# Substitutions in a minibinder against an arsenate reductase family protein

The target was an arsenate reductase family protein from Pareuzebyella sediminis.

Target sequence: MPEIATSEWEIVLFYNPNHPGSQKTLAYAMGEGLPLRDVDIIKNQFTGTQLEELAGRLGLPIDGLVNKEHPHYDKHYANADFDDEGWIKIMRKNPVLIKEPIAIRGHKAIIVNTPSDLSRL

Starting binder sequence: MKKKIKLTKKDDLLIKLIFKYIKEFFKYAKKNGKDVSDDDFKFAVYFYLYFSEKYDYDDYDDELKKILSEVFRLMAYFYQRRKRER

The predicted pose of the binder on its target:
Amino acid sequence: MPEIATSEWEIVLFYNPNHPGSQKTLAYAMGEGLPLRDVDIIKNQFTGTQLEELAGRLGLPIDGLVNKEHPHYDKHYANADFDDEGWIKIMRKNPVLIKEPIAIRGHKAIIVNTPSDLSRL
Amino acid sequence: MKKKIKLTKKDDLLIKLIFKYIKEFFKYAKKNGKDVSDDDFKFAVYFYLYFSEKYDYDDYDDELKKILSEVFRLMAYFYQRRKRER
């Protein structure tokens, strides 16, 4: 059973409302009238199993979900060499380090670099 | 390619006022179980899109950033509500 509920009928958008990329992506989706279910990743902590599923859907290793260019990462975890469990712990403790926004529709998952990337779903 | 312009103090104050008003209006509507019209919702969305194209996020002060994050949580709430009710 998947830990992240998805369907062909809507885009599930994992976002940070404090982040301008997420703000732009949400505003784009709302302006286009896209069928969207938003999930605030700061208020709704991912489980470890959800992070594993998310990485799998994106075709990434677990640490591929980490924004290693984030100042908090650079400040606290530079030169990090963790196993998968360690990366999960870091992301659960520091959700701002999770790459976002992430959009899923049906079987397709992407990391959104520009709002129009949503058109690929 | 597109050039961002400098956020002047006068523009900053005006933009804060507009988003603060949007925030309080949406908060009132949510608290009282009331809807937000399509026109009012679209204004908030398109004003943000216009504003975000003109100004660099790094020029926003902490107050504006906080107001925007609160506005986006409220917009997300009303977007989901409108989908369910329609």

Nothing was measured experimentally; all structures and binding outcomes are computational predictions.

Trial 1. According to the prediction, F41->N/S52->A/Y79->L made the binder far worse at holding the target. F41 in helix 2 and Y79 in helix 3 had both rested on target M30, Y79 had hydrogen-bonded to the backbone of target L34, and S52 had only grazed target K24. The variant could not be placed reliably. Removing two rings from a hydrophobic methionine was a plausible cause, though neither change was isolated. The starting design remained the current lead.

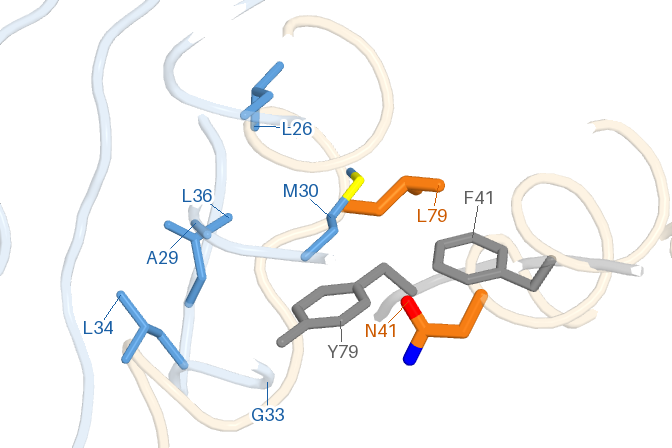
Y79->L and F41->N overlaid on the earlier pose near target M30, L34 and L36, with old side chains gray, new ones orange and target residues blue. In every panel, a dashed line is a polar contact in that particular model; the text counts only contacts that most of the models share.

Trial 2. Predicted binding placed Q80->H above the current lead. In helix 3, Q80 had hydrogen-bonded to target D38 and the backbone of target L36. Histidine, whose ring can donate a hydrogen bond to a carboxylate, kept only the D38 bond, and binder Y79 lost its bond to target L34. These losses did not explain the gain. H80 was carried forward.

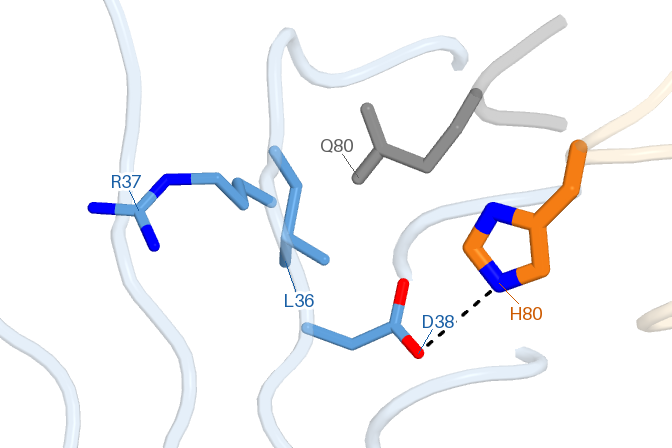
Q80->H beside target L36, R37 and D38.

Trial 3. With F41->I/Y57->F/M75->F introduced, predicted affinity fell sharply. F41 and helix 3 residue M75 had touched target M30, while loop residue Y57 had lain against target P20. No dependable pose emerged. All the replacements were hydrophobic, suggesting that side-chain shape, or possibly the Y57 hydroxyl, mattered too. The set was dropped.

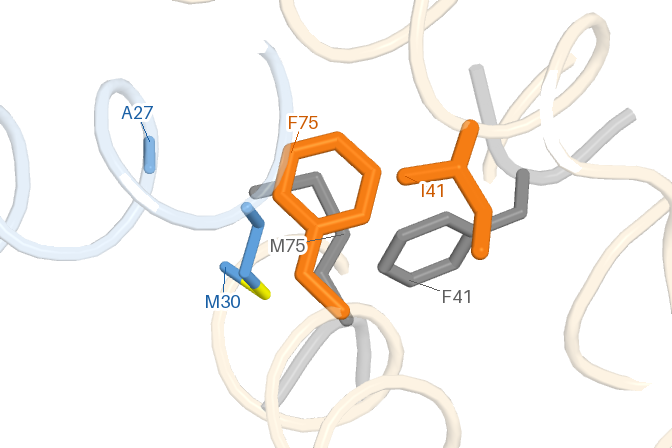
M75->F and F41->I near target A27 and M30.

Trial 4. There was reason to expect much weaker binding from F41->R/Y57->R/H80->Y. The arginines replaced rings that had covered target M30 and P20, and tyrosine replaced the histidine bonded to target D38. The binder's position became uncertain. Charged side chains probably suited those nonpolar patches poorly, although the larger ring at position 80 may have contributed. The current lead stood.

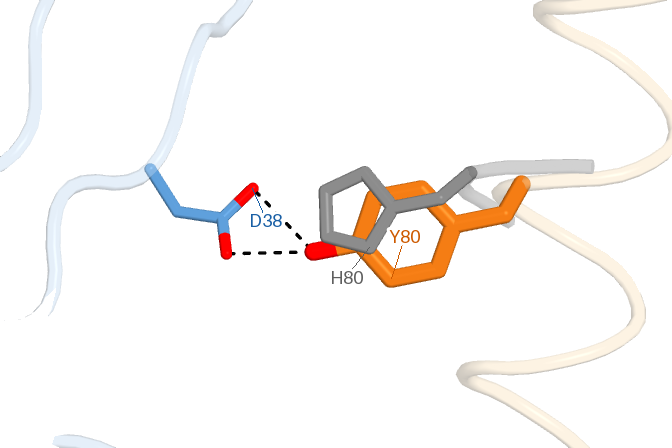
H80->Y beside target D38.

Trial 5. Y46->W/Y79->V/K83->Y was predicted to leave the binder far worse at holding the target. Y46 in helix 2 had lain on target G31 and hydrogen-bonded to its backbone. In helix 3, Y79 had touched target M30, and K83 had bonded to the backbone of target L36. Without a trustworthy new pose, the effects of changing the hydrogen-bond donors and shrinking residue 79 could not be separated. None was kept.

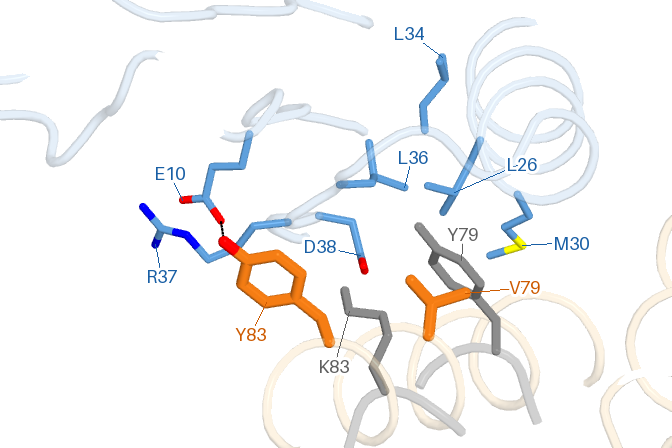
Y79->V and K83->Y near target E10, M30 and L36.

Trial 6. E24->K ranked above the current lead in predicted binding. Binder position 24, in helix 1, made no lasting target contact as either residue. Reversing its charge might have helped through longer-range electrostatics or the binder's own fold, but the contacts offered no explanation. The substitution was carried forward.

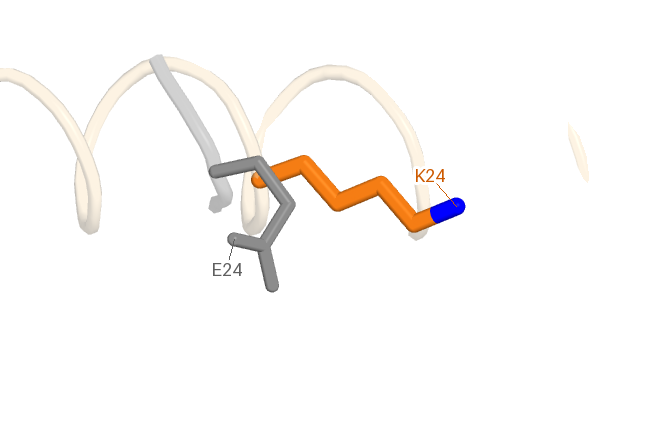
Binder E24->K, with no target residue close enough to draw.

Trial 7. With Y46->L/Y57->G/F72->Y, computed affinity dropped steeply. The smaller residues at 46 and 57 no longer held target G31 and P20. In helix 3, F72 had met target Q23 and L26, whereas the more polar tyrosine met only Q23. Binder Y48 also lost its hydrogen bond to target Q23, and binder M75 left target M30. This widespread thinning of the interface probably explained the drop, and the set was discarded.

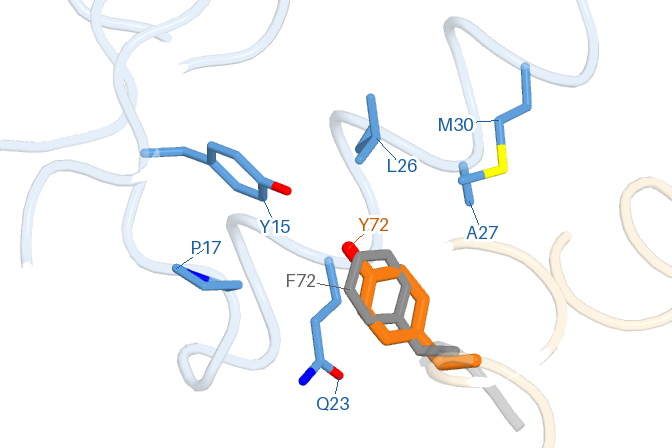
F72->Y among target Y15, P17, Q23 and L26.

Trial 8. V45->F/F72->D/R73->G was expected to make binding far weaker. V45 in helix 2 had touched target M30, F72 had covered target Q23 and L26, and R73 had hydrogen-bonded to target N18. The complex could not be modelled with confidence. Crowding at 45, a buried charge at 72 and a helix-loosening glycine at 73 were all possible causes. The current lead was unchanged.

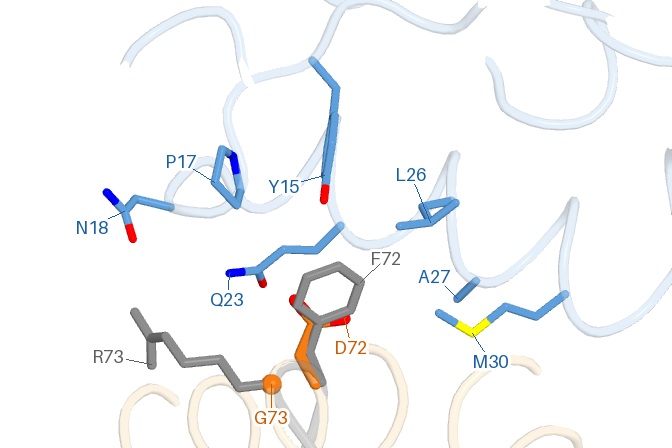
F72->D and R73->G overlaid on the earlier pose near target N18, Q23 and L26.

Trial 9. According to the prediction, K2->P/I22->A/E53->D greatly worsened the binder's hold. None of the original residues had steadily contacted the target. D53 in helix 2 formed a salt bridge with target K24, and binder Y79 regained its bond to target L34, but binder Y46 came away from target G31. P2 in the opening loop and A22 in helix 1 stayed off the interface and might have disturbed the binder's own structure. The set was not kept.

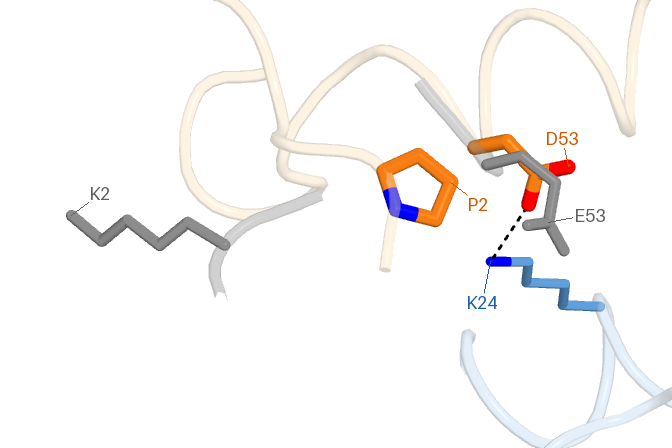
E53->D and K2->P, shown with target K24.

Trial 10. Computed binding placed R86->Q below the current lead. The binder's last residue had no persistent target partner before or after. The substitution removed a positive charge, but the contacts did not account for the decline. R86 stayed.

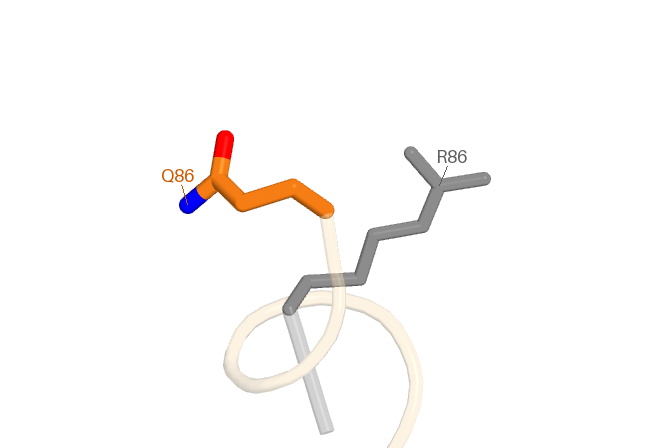
R86->Q, with no target residue close enough to draw.

Trial 11. With S52->M/E53->D/A76->V introduced, predicted affinity rose. S52 had touched only target K24, while the longer, nonpolar methionine also reached target P20. D53 again paired with target K24, and V76 in helix 3 settled against target M30, which alanine had only brushed. Binder V45 shifted from target M30 to A27, and binder M75 also left M30. Binder Y46 gained a hydrogen bond to target E32, and binder L49 gained contact with target K24. Fuller packing and the salt bridge plausibly helped, though no single substitution could be credited. All three were carried forward.

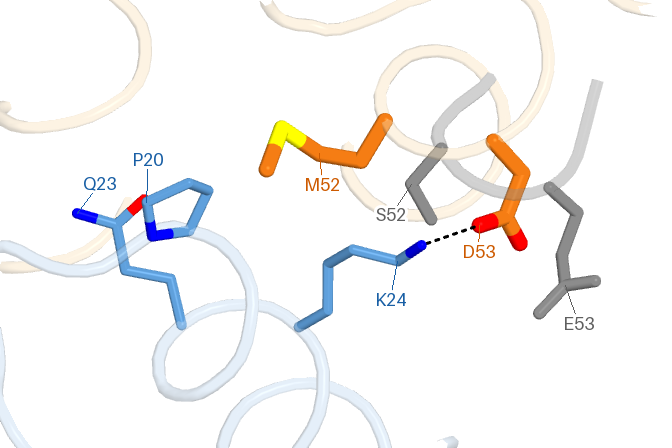
S52->M and E53->D near target P20, Q23 and K24.

Trial 12. There was reason to expect far weaker binding with F47->K/Y48->F/R73->F. In helix 2, F47 had made no stable target contact, while Y48 had touched target A27 and hydrogen-bonded to target Q23. R73 had bonded to target N18. No reliable arrangement was found. Phenylalanine side chains could supply neither bond, and lysine at 47 may have unsettled the binder's fold. The set was dropped.

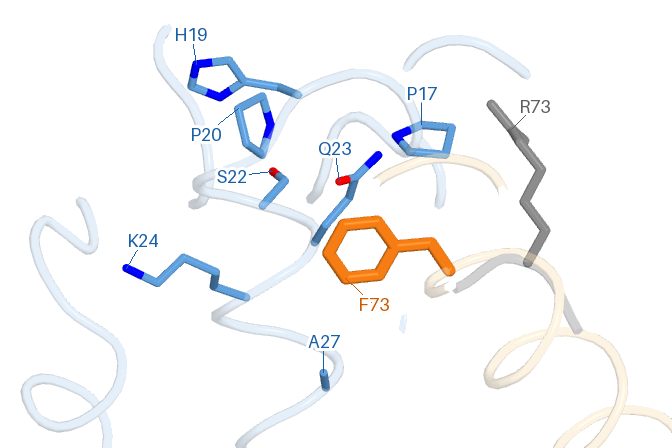
R73->F overlaid on the earlier pose near target P17, H19 and Q23.

Trial 13. F41->Y/Y57->L/R73->K made the binder much worse at holding the target in the prediction. Y41 still lay on target M30, but L57 lost target P20, and the shorter K73 lost the bond to target N18. Binder Y46 left target G31, and binder V45 moved from target A27 back to M30. New packing of binder Y48 on target Q23 and binder M75 on target A27 apparently did not compensate. The current lead stood.

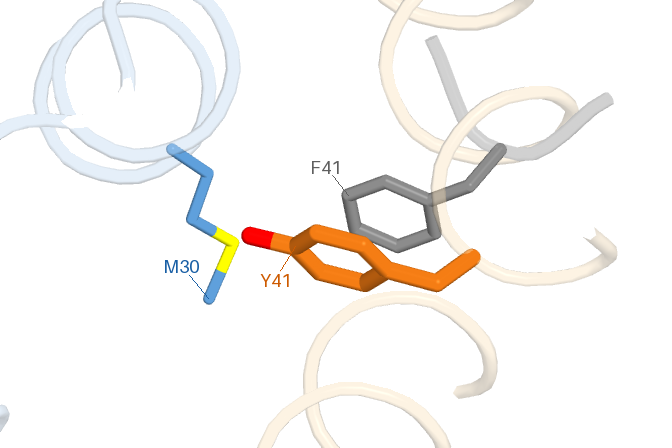
F41->Y beside target M30.

Trial 14. M1->S came out level with the current lead in predicted binding. Neither residue at the binder's N terminus engaged the target steadily. Binder Y48 gained packing against target Q23, while binder V45 lost target A27 and binder Y46 lost target G31. Losing the G31 contact therefore seemed insufficient to explain the earlier large drops. M1 was retained.

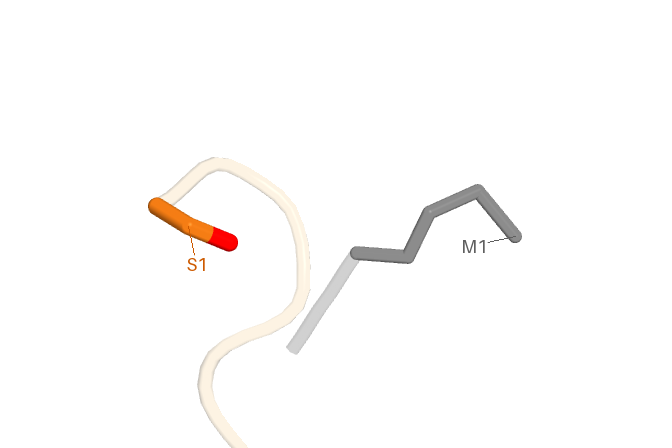
M1->S, with the old binder overlaid on the new pose and no target residue close enough to draw.

Trial 15. With Y79->F, modelled affinity held steady. Phenylalanine covered target M30 and L36 as tyrosine had, suggesting that the hydroxyl was dispensable. Added packing of binder V45 on target G31 and binder H80 on target D38 brought no clear benefit. Y79 stayed.

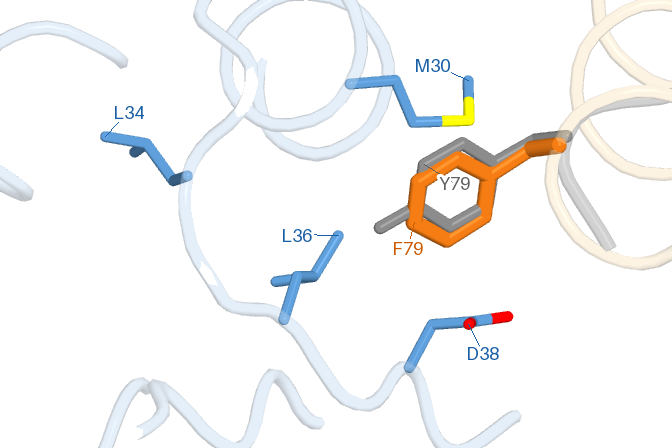
Y79->F near target M30, L34, L36 and D38.

Trial 16. Y57->R/F72->Y/Y79->P was expected to weaken binding greatly. R57 still touched target P20. F72 had nestled among target Y15, P17, Q23 and L26, but tyrosine again kept only Q23, perhaps because its hydroxyl fitted poorly. P79 kept target M30, lost target L36 and may have strained helix 3. Binder S69 lost its hydrogen bond to target Q23, and binder V45 replaced Y46 against target G31. The set was discarded.

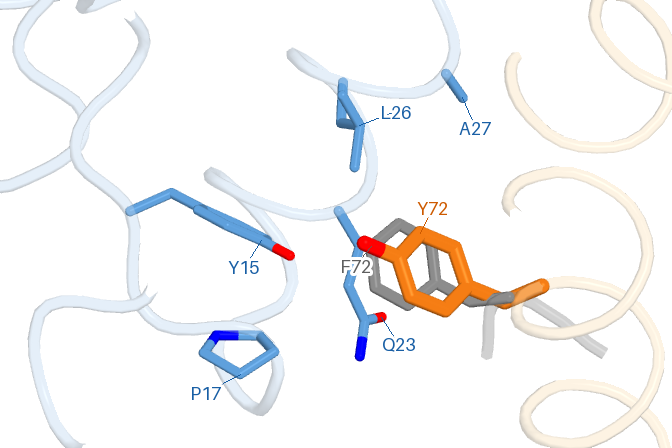
F72->Y among target Y15, P17, Q23, L26 and A27.

The best design came from trial 11 and carried E24->K/S52->M/E53->D/A76->V/Q80->H. It was predicted to bind far better than the starting design, with a confidently modelled interface.

Final binder sequence: MKKKIKLTKKDDLLIKLIFKYIKKFFKYAKKNGKDVSDDDFKFAVYFYLYFMDKYDYDDYDDELKKILSEVFRLMVYFYHRRKRER

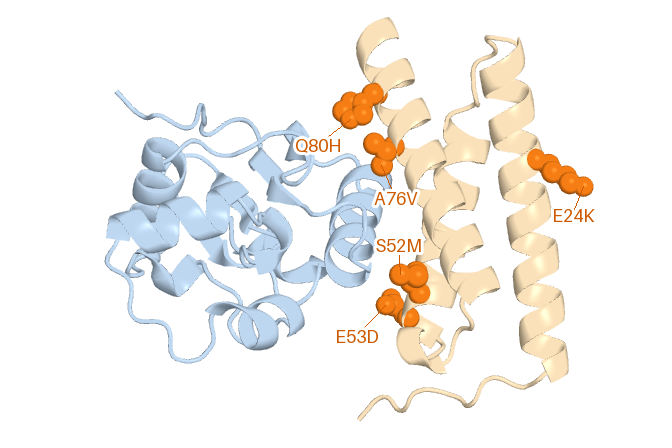
The final complex, with the target pale blue, the binder pale orange and side chains that differ from the start as orange spheres.

The predictions favored a largely hydrophobic face on binder helices 2 and 3. Binder F41, V76 and Y79 surrounded target M30, with phenylalanine serving equally at 79. Binder V45, Y48 and L49 covered target A27, binder M52 and loop residue Y57 covered target P20, and binder F72 sat among target Y15, P17, Q23 and L26.

Around that face, the favored design supplied polar partners: an acid at 53 for target K24, Y48 and S69 for target Q23, Y46 for target G31 and E32, R73 for target N18, H80 for target D38, and K83 for the backbone of target L36. Single substitutions supported histidine at 80 and, away from the interface, lysine at binder position 24 and arginine at 86. The predictions disfavored sets that removed the rings at 41, 57 or 79, made 72 polar, or replaced R73, although those warnings rested on combined substitutions whose individual costs remained unknown.